The target is a bacterial Post-SET domain-containing protein.

Target sequence: MYPERYRHNPLYPTDSDFKIIKRDQITGLGVITKRSFETGDVVAALAGEVTTELTQHSLEIEPGLHLLDMHFAGFFLHSCHPNVCLDMPNRLVYALRPIAPNDYLLMDYGQTESVLFKQLECQCGSDNCRGWITGHAEGPNVELVEYQAFLQKQNVLA

Starting minibinder sequence: SEEFERLLKTEEFRRFVERFLRFLAERGMYVSYEDLVTLIRNLYDDVAEDGDLEQILEEFFRNR

Here is the predicted structure of the unmutated complex.
């Protein structure tokens, strides 16, 4: 799934094991697995360009330093009940729980990212859903129209 | 897919990729030919069925 210029690492994702597909018009694109994983398995190693720029498809390595993975992990969807954890200093992805074929790979953006490129309303449906998703070092962006709309939906609890 | 590998060899596809790279460069986004082609390959089989590849790529890069 990565360009040929990257060193052939047996842990890099392949299209025999993963696929980028459209989940729906609202959510957009996500990554599904074609194979099973057990809790604690290494799901994949990650490649990409190291950059200081935060973008839609970058993953934080440490504050101010990001991995741009426009081919695989940049497409991971958010869940408040994730099935993968990203060890970004080591560029590895681990299964948090059993993952079956055709499952989406789901990460918690707020565990990886200090600041999100774009905050969002979560549609994951988990019992522990946080509703509005931010990075772990920021508050909600009050200027976002989407956040204001989210608050209007919550305004039944005055 | 075999369909995409045939498309990859055409001058029409090469011109599309080069045009899109210029579009990105005008907006300060510098992506290699290999990176863009690999992205298109990863999306092609599931996304080409739904519509305009150019629109999908524009949406992908819009928030950079």
């Amino acid at each position: 799934m990565y360009p040929e210029r990257y060193r052939h690492n047996p842990l890099y994702p392949t299209d025999s094991d993963f696929k980028i597909i459209k989940r729906d018009q609202i959510t957009g694109l996500g990554v599904i697995t074609k194979r099973s994983f057990e809790t604690g398995d290494v799901v994949a190693a990650l490649a990409g360009e190291v950059t200081t720029e935060l973008t839609q498809h970058s993953l934080e390595i440490e504050p101010g330093l990001h991995l741009l993975d426009m081919h695989f992990a940049g497409f991971f969807l958010h869940s408040c009940h994730p099935n993968v954890c990203l060890d970004m200093p080591n560029r590895l992805v681990y299964a948090l729980r059993p993952i079956a074929p055709n499952d989406y790979l789901l990460m918690d953006y707020g565990q990886t990212e200090s600041v999100l490129f774009k905050q969002l309303e979560c549609q994951c449906g988990s019992d522990n859903c946080r509703g509005w998703i931010t990075g772990h070092a920021e508050g909600p962006n009050v200027e976002l129209v989407e956040y204001q709309a989210f608050l209007q939906k919550q305004n039944v609890l005055a | 897919s075999e369909e995409f590998e045939r498309l990859l060899k055409t001058e029409e596809f090469r011109r599309f990729v080069e045009r899109f790279l210029r579009f990105l460069a005008e907006r300060g986004m510098y992506v290699s030919y290999e990176d863009l082609v690999t992205l298109i390959r990863n999306l092609y089989d599931d996304v080409a069925e739904d519509g305009d590849l150019e629109q999908i790529l524009e949406e992908f890069f819009r928030n950079r």

All structures and effects on binding described here are computational predictions, not measurements.

The first trial makes the replacement Y30H, at a binder loop position with no lasting target contact. The variant's predicted binding is on par with that of the parent, meaning the best design so far. Histidine finds no steady partner either, which probably explains the indifference, and the starting design remains the parent.

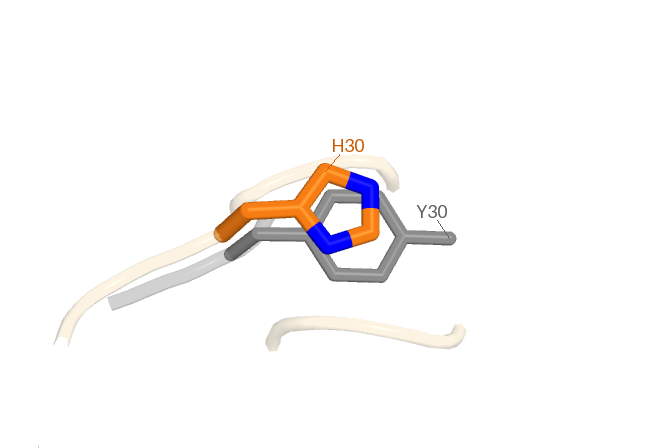
Y30H, with the old side chain gray and the new one orange; target residues, otherwise blue, are too distant to appear. Only one of the repeated predictions is pictured each time, with dashes for its possible hydrogen bonds; the text follows the consensus of the predictions, so the two can differ.

Trial 2 makes D46N in the binder's third helix, where the aspartate rests against target K19 and I21 and forms a salt bridge with the lysine. The computed verdict is essentially unchanged binding. Asparagine keeps the I21 contact and hydrogen-bonds to the backbone of target I20, plausibly making up for the lost charge pair. D46 stays.

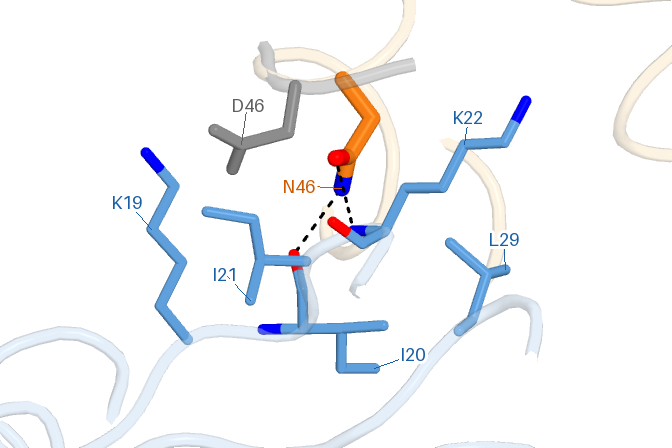
D46N beside target K19, I20, I21, K22 and L29.

Trial 3 combines D35Y/N42S/L43K. Binder D35 pairs with target R5 and lies against M70 and H71, binder N42 hydrogen-bonds to the target backbone at M1 and H71, and binder L43 sits on target I20 and F75. The variant is predicted to be a far weaker binder than the parent and is dropped. It cannot be placed reliably on the target, and the lost charge, shortened polar side chain and lysine on a hydrophobic patch are all suspects.

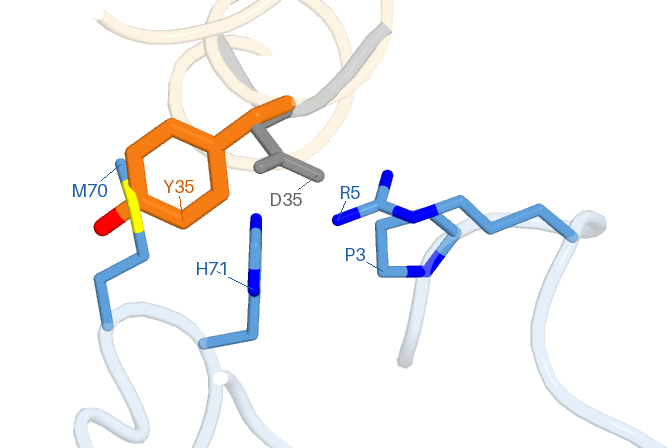
D35Y, overlaid on the parent's pose, with target P3, R5, M70 and H71.

Trial 4 makes T38L/N42Y/R64N. Besides N42, this alters binder T38, which nestles against target Y2, P3 and H71, and the binder's terminal R64, which only grazes the target. Following these replacements, modelled binding is much weaker, and none is kept. No dependable pose emerges. Larger side chains at 38 and 42, one helical turn apart, may crowd the target's N-terminal segment, but the effects cannot be separated.

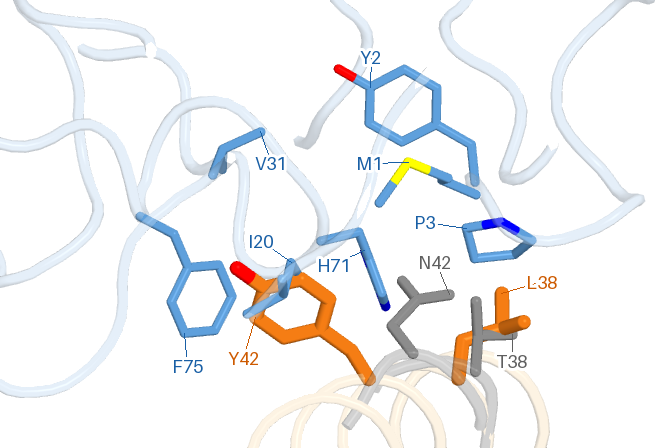
T38L and N42Y, overlaid on the parent's pose, near target M1, Y2, P3 and H71.

Trial 5 tests D35H alone. The aspartate bridges to target R5, although it also lies near the like charge of target E49. The prediction classes this replacement as strongly affinity-reducing, so D35 stays. There is no trustworthy complex to inspect, but a bulkier, mostly neutral ring would give up the salt bridge, which apparently outweighs any relief from repulsion.

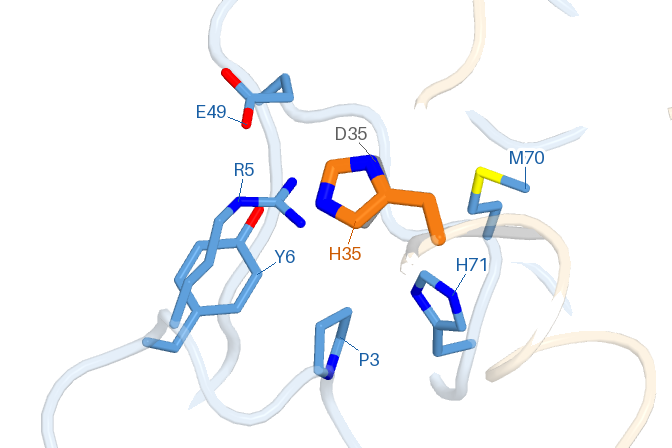
D35H, overlaid on the parent's pose, among target R5, E49, M70 and H71.

Trial 6 makes D35E/L39W/L43K. Binder L39 lies between the other two positions on the same helical face, touching target M70 and F75. This variant's predicted binding is far weaker than the parent's, and it is discarded. Its placement is uncertain. Keeping a negative charge at 35 is evidently not enough here: the longer acid, the large indole or the lysine could each disturb the fit.

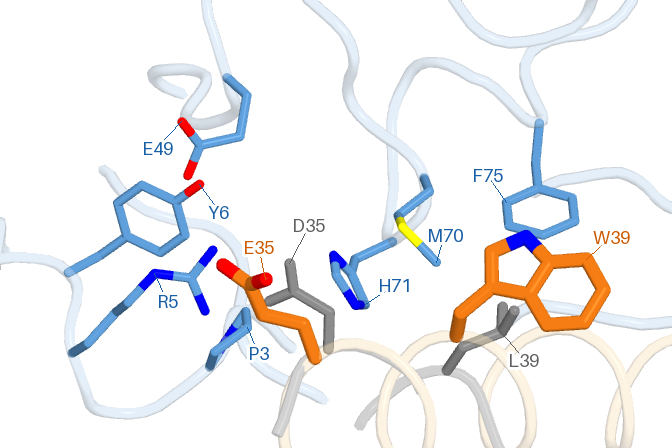
D35E and L39W, overlaid on the parent's pose, with target R5, M70, H71 and F75.

Trial 7 makes N42W, exchanging the amide that hydrogen-bonds to the backbone of target M1 and H71. The verdict is sharply reduced predicted binding, and N42 is retained. No convincing pose results. Backbone partners demand a close, well-aligned approach, and tryptophan is probably too large to reproduce it.

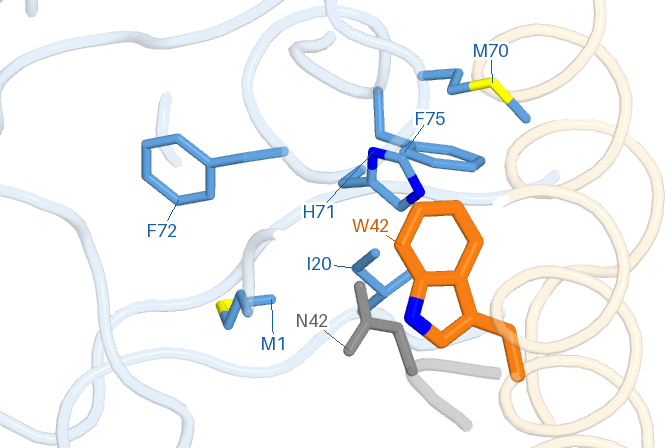
N42W, overlaid on the parent's pose, near target M1, I20, H71 and F75.

Trial 8 combines E34R/L43K/D46W. Along with the leucine on target I20 and F75, it replaces the binder acids paired with target R5 and K19, respectively. The variant is expected to be a much weaker binder and is set aside. Its contacts cannot be read with confidence. Arginine facing target R5 could be repulsive, though the lysine or tryptophan might equally be responsible.

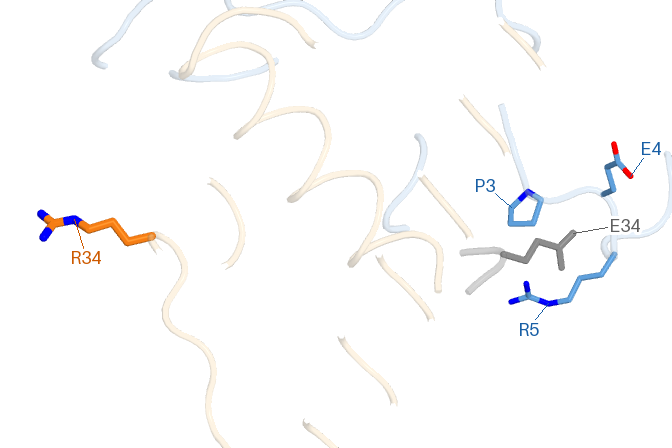
E34R, overlaid on the parent's pose, beside target P3, E4 and R5.

Trial 9 makes L39M, at the leucine lying against target M70 and F75. Following this replacement, the binder is predicted to bind more strongly, and the variant becomes the parent. Methionine keeps the M70 contact, though not F75 in this model, while binder F60 gains a contact with target L68. A flexible, unbranched hydrophobic chain may let the neighbouring surfaces settle together better.

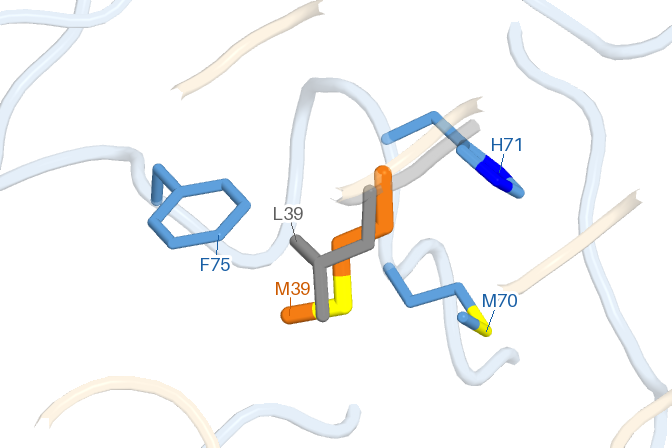
L39M with target M70, H71 and F75.

Trial 10 makes D46E/D50S/I56T. In the new parent, D46 touches target I21 and hydrogen-bonds to the backbone of target K22, while binder D50 and I56 merely brush target K22 and L29, respectively. The set is computed to be roughly affinity-neutral and is not carried forward. Glutamate preserves the aspartate's interactions and also leans on K22, serine has no steady partner, and threonine still skims L29, so little seems to be gained or lost.

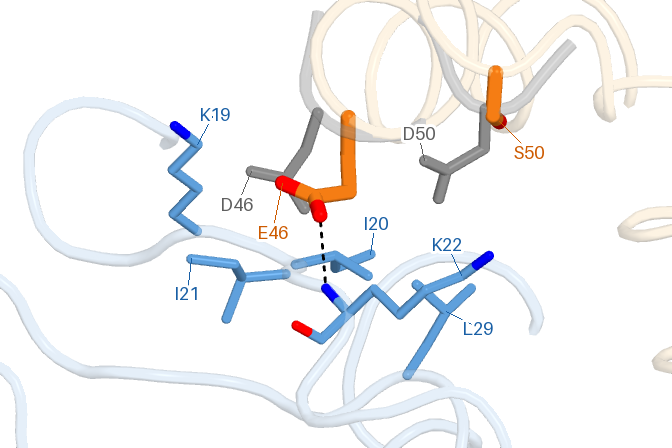
D46E and D50S near target K19, I20, I21, K22 and L29.

Trial 11 makes E34K/M39E/L43K. Binder E34 contacts target P3 and the backbone of E4, while binder M39 and L43 cover target M70, I20 and F75. The variant's modelled binding falls far below that of the parent, which stands. No reliable arrangement is found. Burying charges against a hydrophobic surface is a likely cost, and the charge reversal at 34 may add to it.

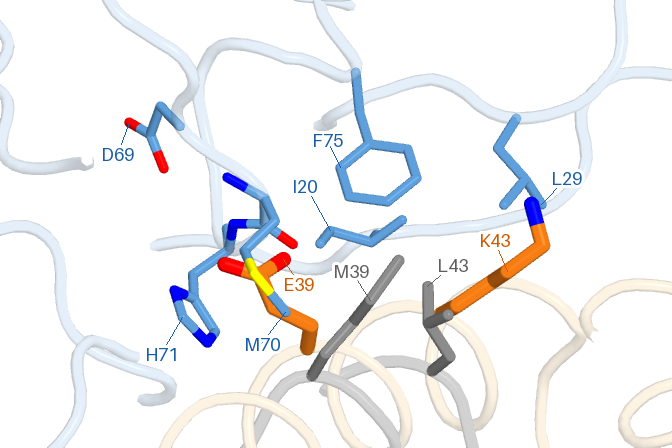
M39E and L43K, overlaid on the parent's pose, with target I20, L29, M70 and F75.

Trial 12 combines L8R/A25K/Y30H, in the binder's first helix, second helix and following loop. None of the old residues holds a steady target contact. The predicted verdict is improved binding, and this becomes the parent. R8 and K25 have no steady partners either, and H30 only grazes target E49, but the pose shifts. Binder L24 now meets target M70, and binder M29 reaches target T55 and L68. Meanwhile, binder E34 lets go of target P3 and E4, and binder D35 of target M70. The new side chains' own contacts do not explain the gain, and no single replacement can be credited, although Y30H alone was neutral earlier.

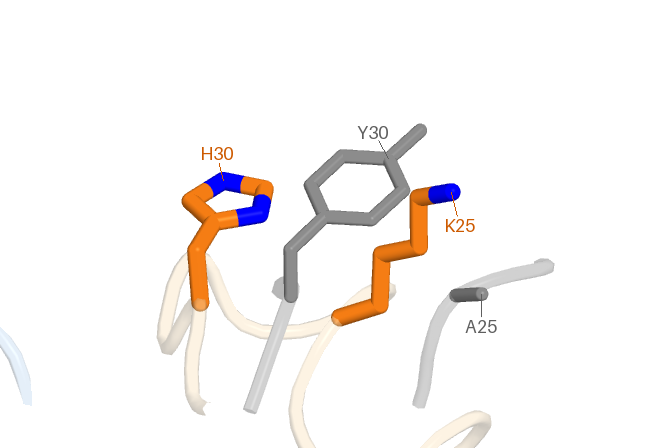
Y30H and A25K, with no target residue near enough to draw.

Trial 13 makes D46N on this parent, where the aspartate again touches target I21 and pairs with target K19. The variant is predicted to be about as good a binder as the parent, which is kept. Asparagine once more trades the salt bridge for a hydrogen bond to the backbone of target I20, suggesting that either interaction serves.

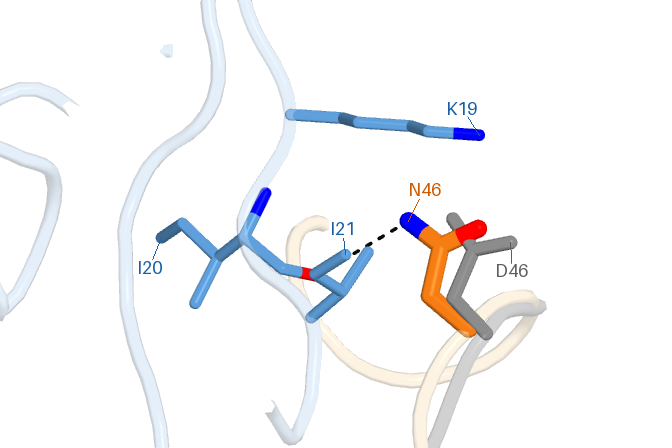
D46N beside target K19, I20 and I21.

Trial 14 tests L43D alone, at a leucine now resting on target I20 and L29. With this replacement, the binder is expected to bind far more weakly, so L43 stays. The complex is too uncertain to interpret directly, but a short carboxylate would lose hydrophobic packing and be costly to strip of water.

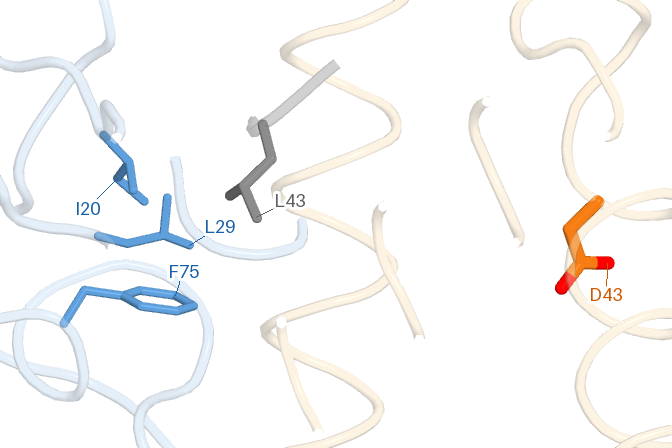
L43D, overlaid on the parent's pose, with target I20, L29 and F75.

Trial 15 makes V31P/L43F/E59D. Besides that same leucine, it changes binder V31, which touches target M70, and binder E59, which lies against target L29 and forms a salt bridge with target K22. The prediction classes the set as severely affinity-reducing, and it is rejected. No credible pose remains. Proline could distort the loop, phenylalanine could overfill its site, or aspartate could fall short of the lysine.

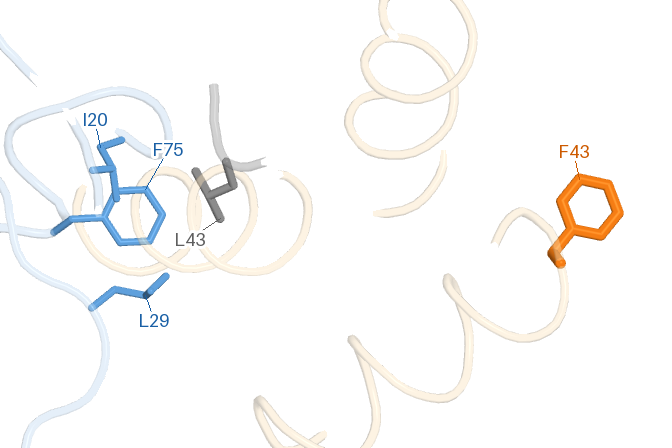
L43F, overlaid on the parent's pose, with target I20, L29 and F75.

Trial 16 makes R27A in the binder's second helix, where arginine only brushes target T55. The variant's computed binding is on par with the parent's, and it is not adopted. Alanine makes a similarly glancing contact, so the long side chain seems dispensable. Elsewhere, binder R64 switches its hydrogen bond from the backbone of target S58 to target Y109, and binder L43 loses touch with target L29.

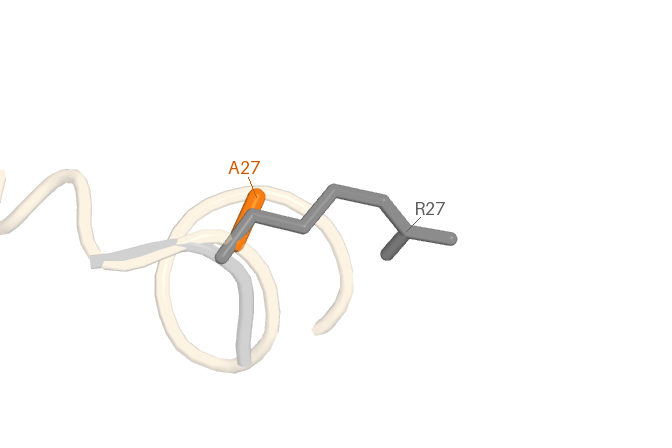
R27A, with no target residue near enough to draw.

The best design is therefore that of trial 12, carrying L8R/A25K/Y30H/L39M, and it is predicted to bind far better than the start.

Final sequence: SEEFERLRKTEEFRRFVERFLRFLKERGMHVSYEDLVTMIRNLYDDVAEDGDLEQILEEFFRNR

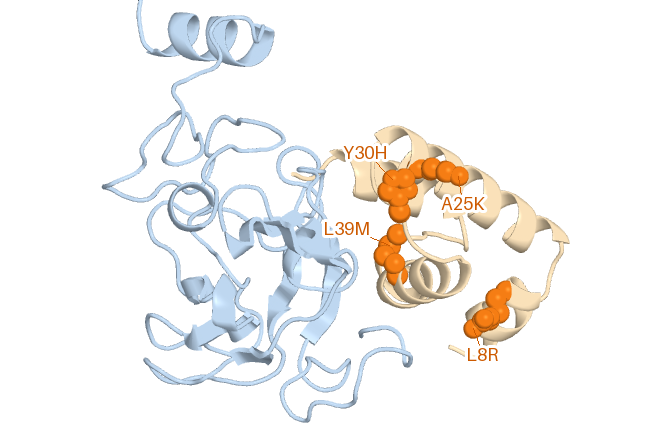
The final complex, with the target pale blue, the binder pale orange and side chains differing from the start as orange spheres.

For this target, the predictions favor an interface built on one face of the binder's third helix. They prefer aspartate at 35 facing target R5, asparagine at 42 bonding to the backbone of target M1, and leucine at 43 against target I20 and L29. At binder position 39, over target M70 and F75, methionine does better than leucine. Position 46 is more forgiving, accepting an acid or an amide. Around this core, binder L24, V31 and F60 gather on target M70, binder T38 meets target P3 and H71, and binder M29 covers target T55, Q56 and L68. Binder E59 and R64 pair with target K22 and E113, respectively, though none of these supporting positions is tested alone.

The clearest things to avoid, by these predictions, are histidine at 35, tryptophan at 42 and aspartate at 43. Every combination containing L43K also fares badly, although that replacement is never isolated. The favored design keeps its short polar anchors, covers the hydrophobic patch with uncharged side chains, and takes its new charges away from the contact surface.